Designing a nanobody against translation initiation factor IF-3

The target is translation initiation factor IF-3 from Mycoplasmopsis, possibly a single domain of it.

Target sequence: MDYGKFKYDRKKKQKEIKEKQTNVQNREVRLTPLIGENDLMVKSKKAREFLLKGDRIKVSLKLRGREIGRKDLGLATLEKFFKTLEDIAEITKEAKLVNDRFLDMNLQPNKQKIAKYLKELNSDKQKEAKEGENNAKDEN

Starting nanobody, numbered sequentially along the chain: EVQLVESGGGLVQAGGSLRLFCAASGFPVSNHAMAWLRQAPGKRREWVALIINGRNISYADSVKDRFTISRDNAKNTVSLQMNSLKPEDTAIYFCARIGEGLDLLWGQGTQVTVSS

Predicted structure:
Amino acid sequence: MDYGKFKYDRKKKQKEIKEKQTNVQNREVRLTPLIGENDLMVKSKKAREFLLKGDRIKVSLKLRGREIGRKDLGLATLEKFFKTLEDIAEITKEAKLVNDRFLDMNLQPNKQKIAKYLKELNSDKQKEAKEGENNAKDEN
Amino acid sequence: EVQLVESGGGLVQAGGSLRLFCAASGFPVSNHAMAWLRQAPGKRREWVALIINGRNISYADSVKDRFTISRDNAKNTVSLQMNSLKPEDTAIYFCARIGEGLDLLWGQGTQVTVSS
Repeated sequence: MDYGKFKYDRKKKQKEIKEKQTNVQNREVRLTPLIGENDLMVKSKKAREFLLKGDRIKVSLKLRGREIGRKDLGLATLEKFFKTLEDIAEITKEAKLVNDRFLDMNLQPNKQKIAKYLKELNSDKQKEAKEGENNAKDEN
Repeated sequence: EVQLVESGGGLVQAGGSLRLFCAASGFPVSNHAMAWLRQAPGKRREWVALIINGRNISYADSVKDRFTISRDNAKNTVSLQMNSLKPEDTAIYFCARIGEGLDLLWGQGTQVTVSS
């Protein structure tokens, strides 16, 4: 009796999900070679929000003035920035100089890394959460 | 106030199906990766399914091809369709939001009991 209606609802929902699978947005995050640590982490937080929504990111680092001769500094800053995201993201295009003034790098979310974290989190985070025991509530 | 509320649990015979719902308030589910986890009696909480968006969905091996996670942005809900249920699927099922720091916000959970 109820199984037929239930099966119908499942098929309808799967169809709707497939129709919406193309709504990935392309985002841009802009950096400079000498970005301060606080500003880097603000941009990292924004990038993480985009990645956890499933969006793709172009990280664009602009070289200005004397910085144009310091490509190595820009690459180091991009590497530092990616290190703040490597737990959830992967590089799809390595850093590349564009128009002699920009170092561009492309990122996307990596579902396997996030799933691995969730598997490992359960064993370690369950122990940390026991002091405020909350099987149905977040510890934090 | 940010909150997750699970529903749809119950008692079902092995081989049966259930659909769980997770209603979110205080934030749009479209802005976060969302997950289902479960905790069987006497066991640690384990990950079941992850949805980042429609193209980025992952399942634990034990539920692959039997469970389907989905998201309804208009209703601000996440669902878990569970088919071909087994007694080992008996657990409290929790919906979770994954923050940018990979911190989890949990709901209260909904009980699923699969009898043989």

All structures and binding outcomes here are predictions from modelled interfaces, not measurements.

Trial 1. Two binder substitutions are made together, Leu50 to Tyr in CDR2 and Leu105 to Phe in CDR3. Leu50 rests against the target's helical residues Ile114, Ala115 and Leu118, while Leu105 has no consistent partner. Computed binding falls sharply, and the starting design remains the incumbent, the best so far. The variant cannot be placed reliably on the target. A bulky, polar-tipped tyrosine may fit that hydrophobic patch poorly, though neither change is isolated.

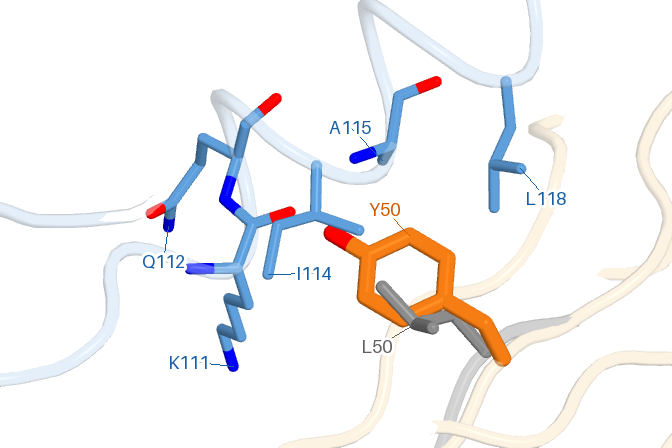
Leu50 to Tyr near the target's Ile114, Ala115 and Leu118, with the old side chain gray, the new one orange and target residues blue. Only one of the repeated predictions is pictured each time, with dashes for its possible hydrogen bonds; some don't hold up in repeat predictions, and the text doesn't count them.

Trial 2. The binder's CDR2 receives Leu50 to Glu, Gly54 to Gln and Arg55 to Tyr. Leu50 covers the same patch, Gly54 grazes the target's Gln21, and Arg55 lies near the similarly charged target Arg56. The set is predicted to be very harmful and is dropped. No dependable complex emerges. Burying a carboxylate among hydrocarbon side chains is a plausible cause, but the other substitutions may contribute.

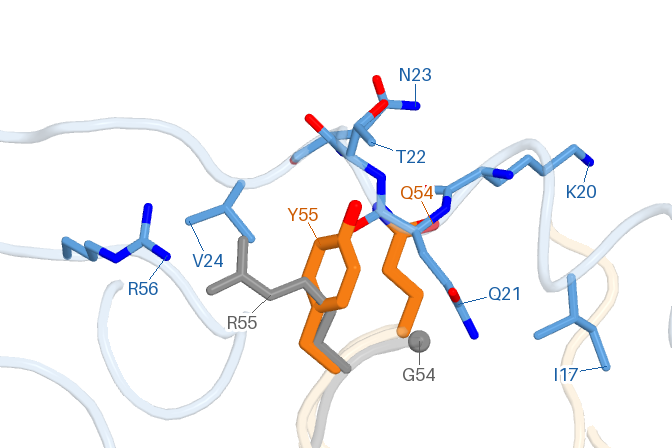
Arg55 to Tyr and Gly54 to Gln, with the target's Gln21, Thr22 and Arg56.

Trial 3. The binder's Asp103 to Glu lengthens an acidic CDR3 side chain that makes no regular contact with the target. Predicted binding is improved, and this variant becomes the incumbent. Glu103 finds no lasting partner either. The binder settles differently, and its framework Arg45 leaves the target's Gln126. The contacts do not explain the gain.

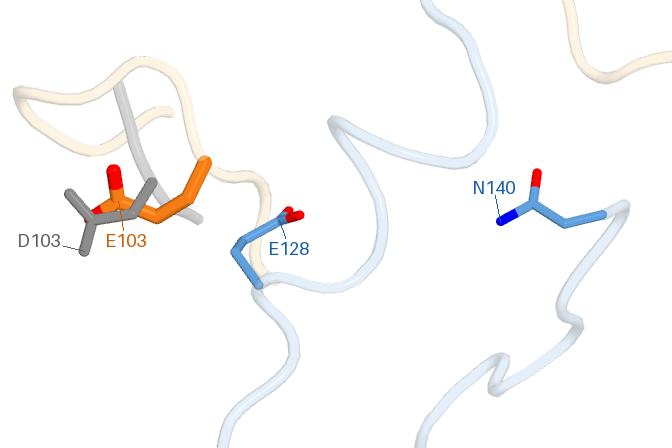
Asp103 to Glu, with the target's Glu128 and Asn140.

Trial 4. In the binder's CDR1, His32 to Tyr replaces a ring that only brushes the target's Leu52. Predicted binding is essentially unchanged, so the incumbent stays. Tyrosine brushes Leu52 just as lightly, which suggests that this position is peripheral and has room for either ring.

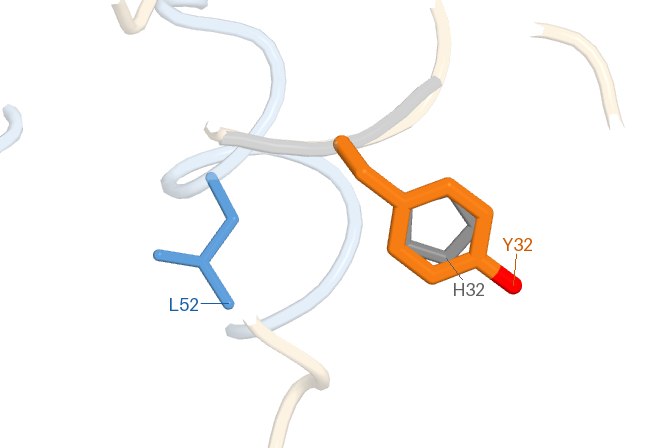
His32 to Tyr beside the target's Leu52.

Trial 5. The binder takes Ser58 to Tyr in CDR2 and Leu102 to Ile in CDR3. Ser58 lightly meets the target's Lys111 and Ala115. Leu102 nestles against the target's Ile88 and Tyr117, and its backbone hydrogen-bonds to that tyrosine. The modelled interface deteriorates severely, and the pair is discarded. With no trustworthy placement to inspect, crowding at 58 and altered shape at 102 are both possible causes.

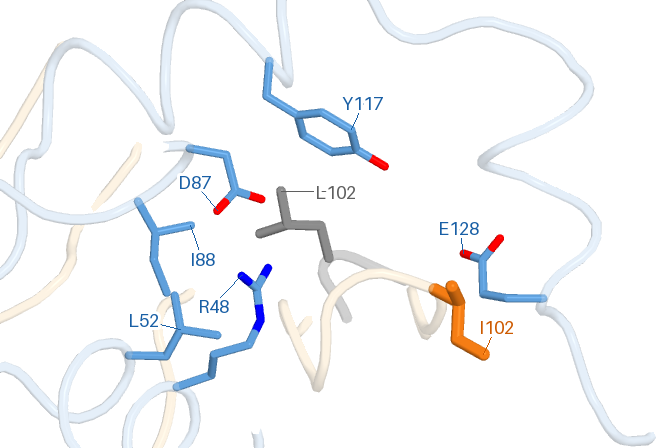
Leu102 to Ile near the target's Ile88 and Tyr117.

Trial 6. The sole substitution is the binder's Ile52 to Arg, in CDR2. The isoleucine sits among the target's Leu52, Lys111 and Ile114. Computed binding goes down steeply, leaving the incumbent in place. The variant has no convincing bound arrangement. Arginine probably suits the site badly because it brings a long, positively charged side chain into hydrophobic surroundings next to a lysine.

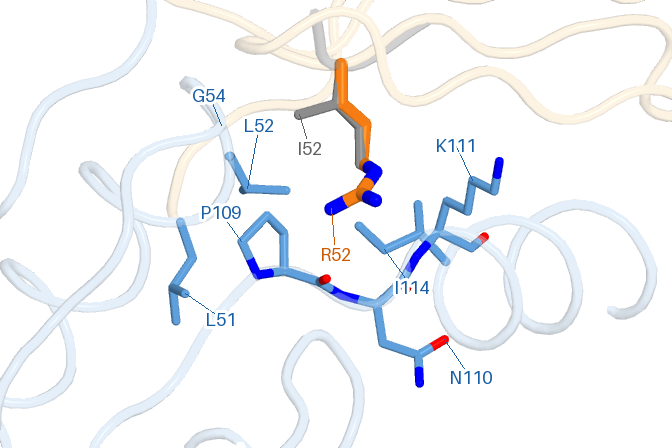
Ile52 to Arg among the target's Leu52, Lys111 and Ile114.

Trial 7. The binder's Asn31 to Asp, in CDR1, is paired with Ser58 to Ala. Asn31 leans on the target's Lys53, and Ser58 skims the target's Lys111 and Ala115. The pair is predicted to be advantageous, and both substitutions enter the incumbent. Asp31 keeps the contact with Lys53 and adds a salt bridge, while Ala58 skims only Ala115. Charge pairing is an attractive explanation, but this trial cannot divide the credit.

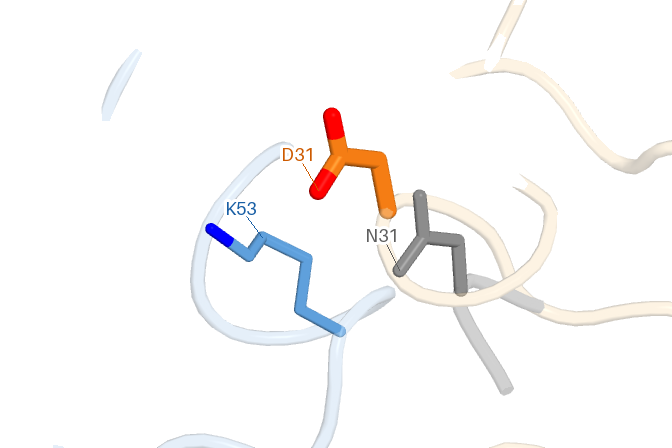
Asn31 to Asp beside the target's Lys53.

Trial 8. Gly54 to Tyr puts a large ring at a binder CDR2 position that now just reaches the target's Thr22. The substitution is predicted to be harmless but no real gain, and it is not kept. Tyr54 lies against the target's Lys20 and Gln21 and hydrogen-bonds to the Lys20 backbone. Meanwhile the binder moves, so its Leu50 loses the target's Ala115 and its Ile52 loses the target's Ile114. New contacts at the edge may merely offset losses at the centre.

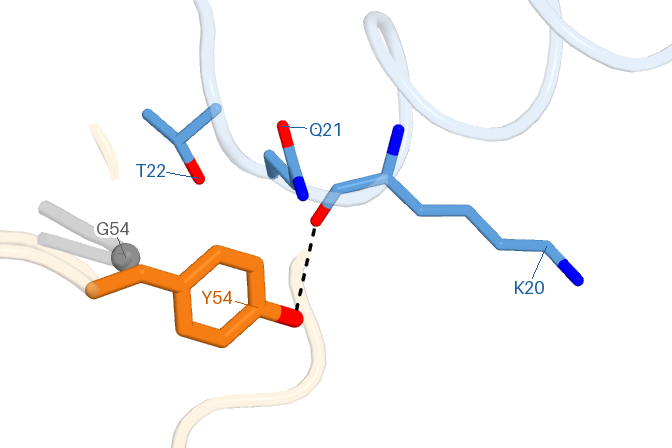
Gly54 to Tyr, with the target's Lys20, Gln21 and Thr22.

Trial 9. This binder variant combines Ile52 to Ser, Arg55 to Tyr and Leu102 to Phe. Ile52 contacts the target's Leu52, Lys111 and Ile114; Arg55 rests on the target's Thr22, near its Arg56; and Leu102 meets the target's Ile88 and Tyr117. Predicted binding is greatly reduced, and nothing is carried forward. The docking is too uncertain to yield contacts. Shrinking one hydrophobic anchor while enlarging another could spoil the fit, although no single change can be blamed.

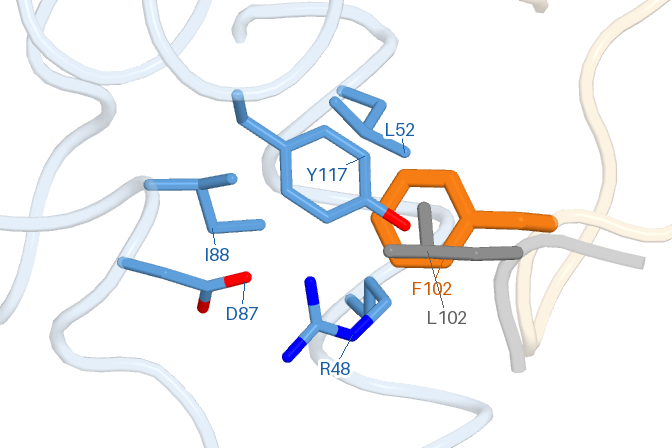
Leu102 to Phe near the target's Ile88 and Tyr117.

Trial 10. The binder substitutions are Ala33 to Gly in CDR1, with Leu50 to Ile and Asn56 to Phe in CDR2. Ala33 shares a main-chain hydrogen bond with the target's Leu52. Leu50 spans the target's Lys111, Ile114, Ala115 and Leu118, and Asn56 also touches Lys111. Together they are predicted to be highly damaging, and the incumbent stands. No reliable complex is obtained. Glycine might loosen the hydrogen-bonded backbone, or either CDR2 replacement might disturb packing against the helix.

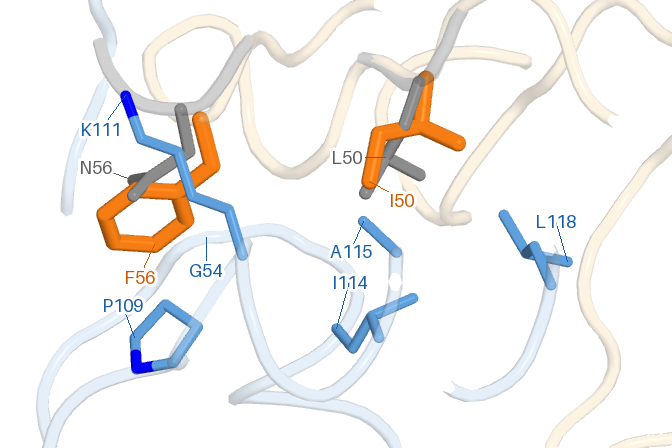
Leu50 to Ile and Asn56 to Phe, with the target's Lys111, Ile114, Ala115 and Leu118.

Trial 11. The binder's Leu102 to Ile is now tried alone, at the position that touches the target's Ile88 and hydrogen-bonds through its backbone to the target's Tyr117. Computed binding drops a long way, and leucine is retained. Again the binder has no well-defined placement, so this substitution could by itself account for trial 5. The two residues are isomers, but isoleucine branches nearer the backbone. The site therefore appears to select for shape as well as hydrophobicity.

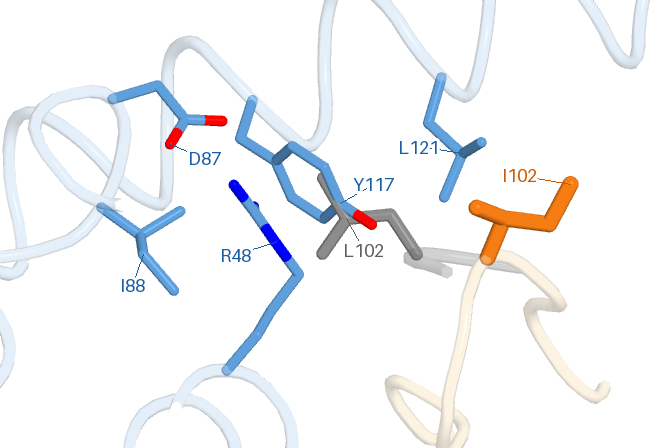
Leu102 to Ile, with the target's Ile88, Tyr117 and Leu121.

Trial 12. The binder receives His32 to Tyr, Gly54 to Glu and, in CDR3, Glu100 to Pro. His32 grazes the target's Leu52, and Gly54 the target's Thr22. Glu100 lies against the target's Lys45 and Arg48, with a backbone hydrogen bond to Arg48, but is also near the target's acidic Glu49. The modelled interface improves, and all three substitutions join the incumbent. Pro100 preserves the hydrogen bond and rests on Glu49. Tyr32 still grazes Leu52, and Glu54 just reaches the target's Gln21. The binder repositions, and its Asn56 leaves the target's Lys111. Proline may relieve repulsion and stiffen the loop, but its contribution is not isolated.

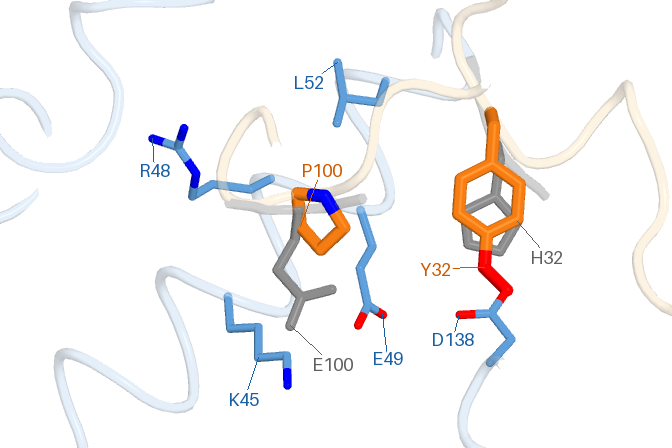
Glu100 to Pro and His32 to Tyr, with the target's Lys45, Arg48, Glu49 and Leu52.

Trial 13. Asp31 to Asn restores the binder's original residue at the position that forms a salt bridge with the target's Lys53. Computed binding holds about level, and the incumbent keeps Asp31. Asparagine loses the bridge but still touches the lysine. The charge pair thus seems dispensable in this background, which cautions against crediting it with the gain in trial 7.

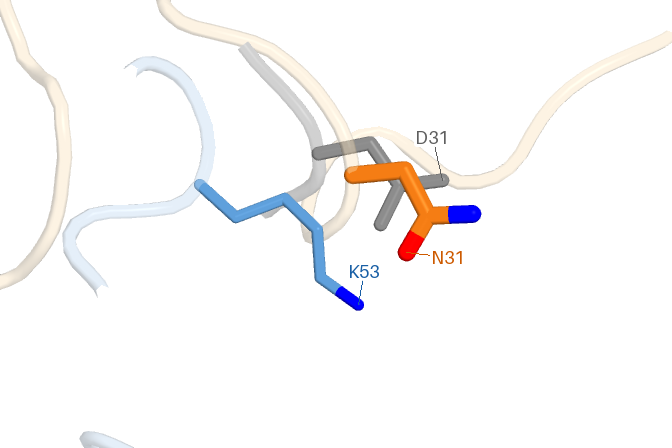
Asp31 to Asn beside the target's Lys53.

Trial 14. Two small binder residues grow, through Ala35 to Leu in CDR1 and Gly101 to Arg in CDR3. Ala35 has only glancing contact with the target's Leu118, as Gly101 has with the target's Arg48. Predicted binding is much reduced, and the variant is set aside. Leu35 gains no firmer hold, and Arg101 just reaches the target's Lys45 and Arg48. The binder is displaced, and its Leu50 loses the target's Ala115. Crowding at 35 or repulsion between positive charges at 101 could be responsible.

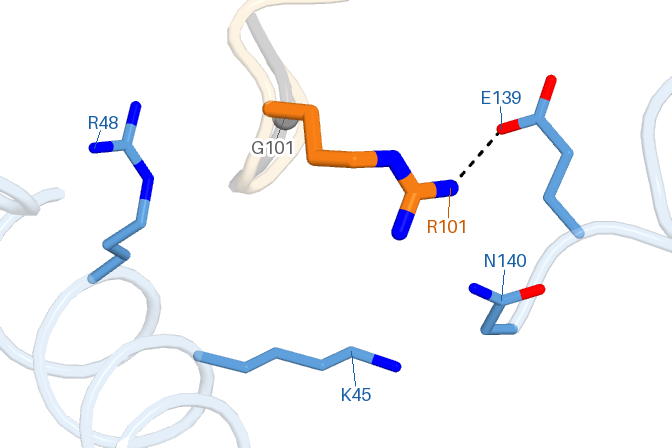
Gly101 to Arg near the target's Lys45 and Arg48.

Trial 15. The binder's Asp31 to Asn is combined with Glu103 to Asp and Leu105 to Tyr. Asp31 pairs with the target's Lys53, while neither CDR3 residue has a persistent partner. The combination is predicted to be tolerated, with no clear gain, and the incumbent is unchanged. Asn31 hydrogen-bonds to Lys53, and positions 103 and 105 remain unengaged. The advantage of Glu103 in trial 3 may depend on its context.

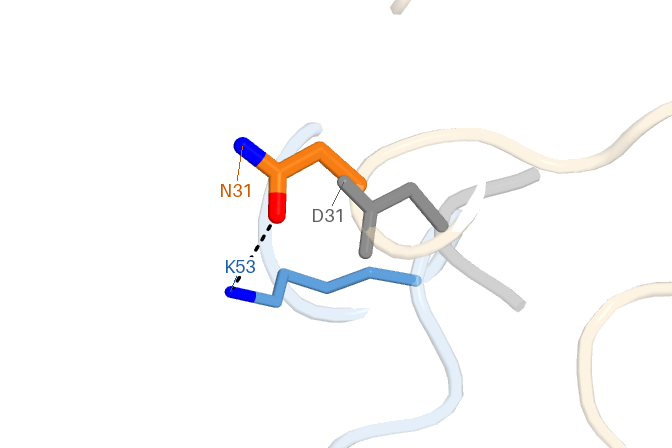
Asp31 to Asn, with the target's Lys53.

Trial 16. The binder changes are Leu50 to Phe, Ile52 to Gly and Leu105 to Phe. Leu50 and Ile52 share the target's Lys111 and Ile114, with Leu50 extending to its Ala115 and Leu118, and Ile52 to its Leu52. Leu105 lacks a regular partner. Computed binding goes down, and the set is not adopted. Phe50 keeps leucine's partners, but Gly52 only skims the target's Leu52 and Lys53, and Phe105 brushes the target's tail around Ala136. In the altered orientation, the binder's Asn53 gains hydrogen bonds to the target's Lys53 backbone, and its Arg55 meets the target's Val24. However, the binder's Ala33 and Leu102 lose their backbone hydrogen bonds, and its Leu104 leaves the target's Leu118. Removing the side chain at 52 may let the interface slip.

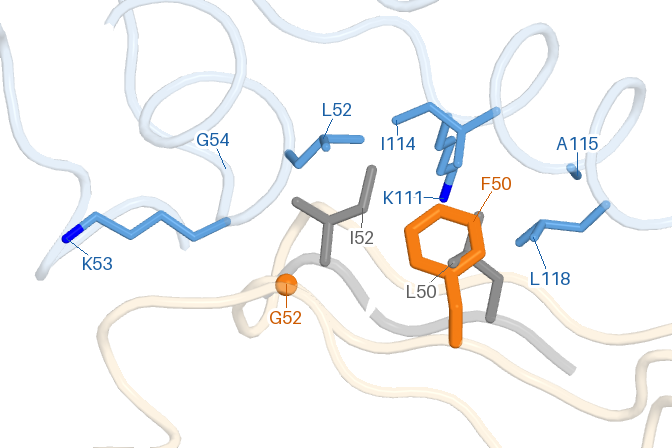
Leu50 to Phe and Ile52 to Gly, with the target's Leu52, Lys111, Ile114 and Leu118.

Trial 17. Leu50 to Val comes with the binder's CDR3 substitutions Gly99 to Thr and Leu105 to Phe. Leu50 covers the target's Lys111, Ile114, Ala115 and Leu118, Gly99 grazes the target's Leu52, and Leu105 is unengaged. The modelled interface deteriorates markedly, so the incumbent holds. Val50 retains only Leu118, while Thr99 and Phe105 add no firm contact. The binder shifts, bringing its Ala58 against the target's Lys111. Valine seems too short to span the patch, though the companion changes may also matter.

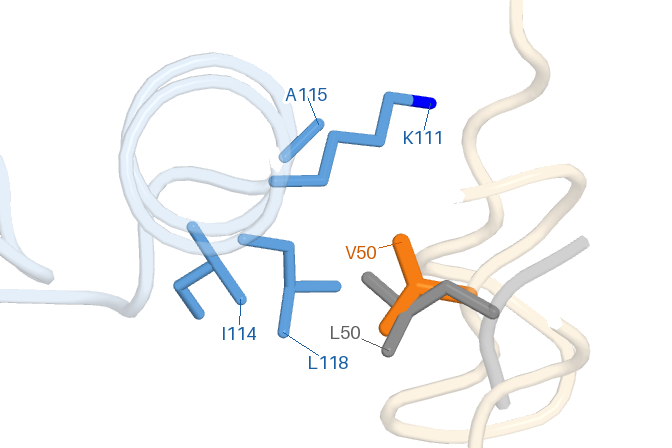
Leu50 to Val, with the target's Lys111, Ile114, Ala115 and Leu118.

Trial 18. The binder takes Pro28 to Thr in CDR1, Asn53 to Ser in CDR2 and Gly101 to Phe in CDR3. Pro28 has no stable contact, Asn53 hydrogen-bonds to the backbone of the target's Gly54, and Gly101 brushes the target's Arg48. Predicted binding stays about the same, and the incumbent is retained. Thr28 remains unengaged, and Ser53 loses the hydrogen bond. Phe101 lies against the target's Lys45 and Arg48, while the binder's Ile52 and Asn56 pick up the target's Pro109 and Lys111, respectively. Gains and losses may cancel, and position 101 appears to have room for bulk.

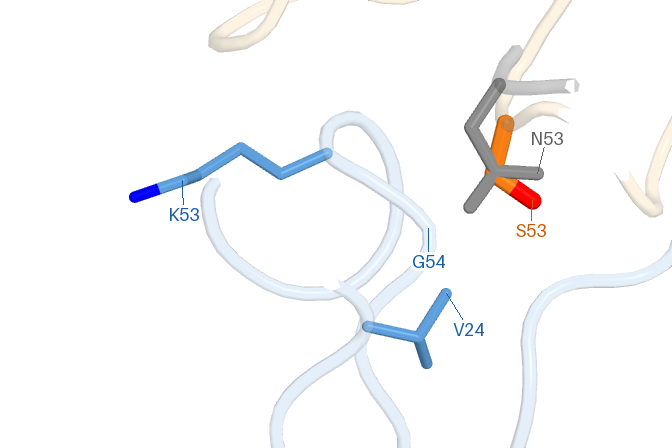
Asn53 to Ser, with the target's Val24, Lys53 and Gly54.

The best design overall is the incumbent from trial 12. It carries Asn31 to Asp, His32 to Tyr, Gly54 to Glu, Ser58 to Ala, Glu100 to Pro and Asp103 to Glu. Its interface is modelled with confidence, and its predicted binding is far better than that of the starting design.

Final sequence: EVQLVESGGGLVQAGGSLRLFCAASGFPVSDYAMAWLRQAPGKRREWVALIINERNIAYADSVKDRFTISRDNAKNTVSLQMNSLKPEDTAIYFCARIGPGLELLWGQGTQVTVSS

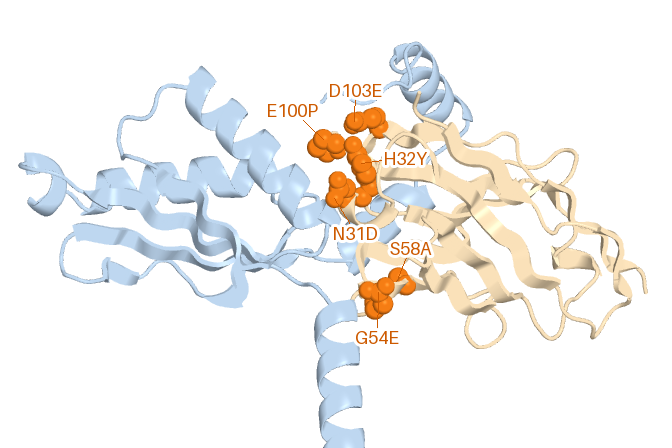
The final complex, with the target pale blue, the binder pale orange and the side chains that differ from the start as orange spheres.

Against this target, the predictions favor preserving a closely fitted hydrophobic core. The binder's Trp47, Leu50, Ile52, Ile98 and Leu104 cover the target helix from Lys111 to Lys119, and its Leu102 fits against the target's Ile88 and Tyr117. The evidence is most direct for leucine at 102 and a nonpolar side chain at 52. Every variant replacing Leu50 also fares worse, though always with other changes, and positions 47, 98 and 104 are untested. Backbone hydrogen bonds from the binder's Ala33, Ile57, Pro100 and Leu102 to the target's Leu52, Lys111, Arg48 and Tyr117, respectively, appear to hold this core in register.

Around the core, the predictions allow more freedom. The binder can present Asp or Asn at 31 to the target's Lys53, and positions 32 and 54 accept varied side chains. Ala58, Pro100 and Glu103 belong to the favored design, although their individual roles are uncertain. The changes to avoid, as modelled, are charge or lost bulk in the hydrophobic core, altered branching at 102, and possibly positive charge facing the target's Lys45 and Arg48.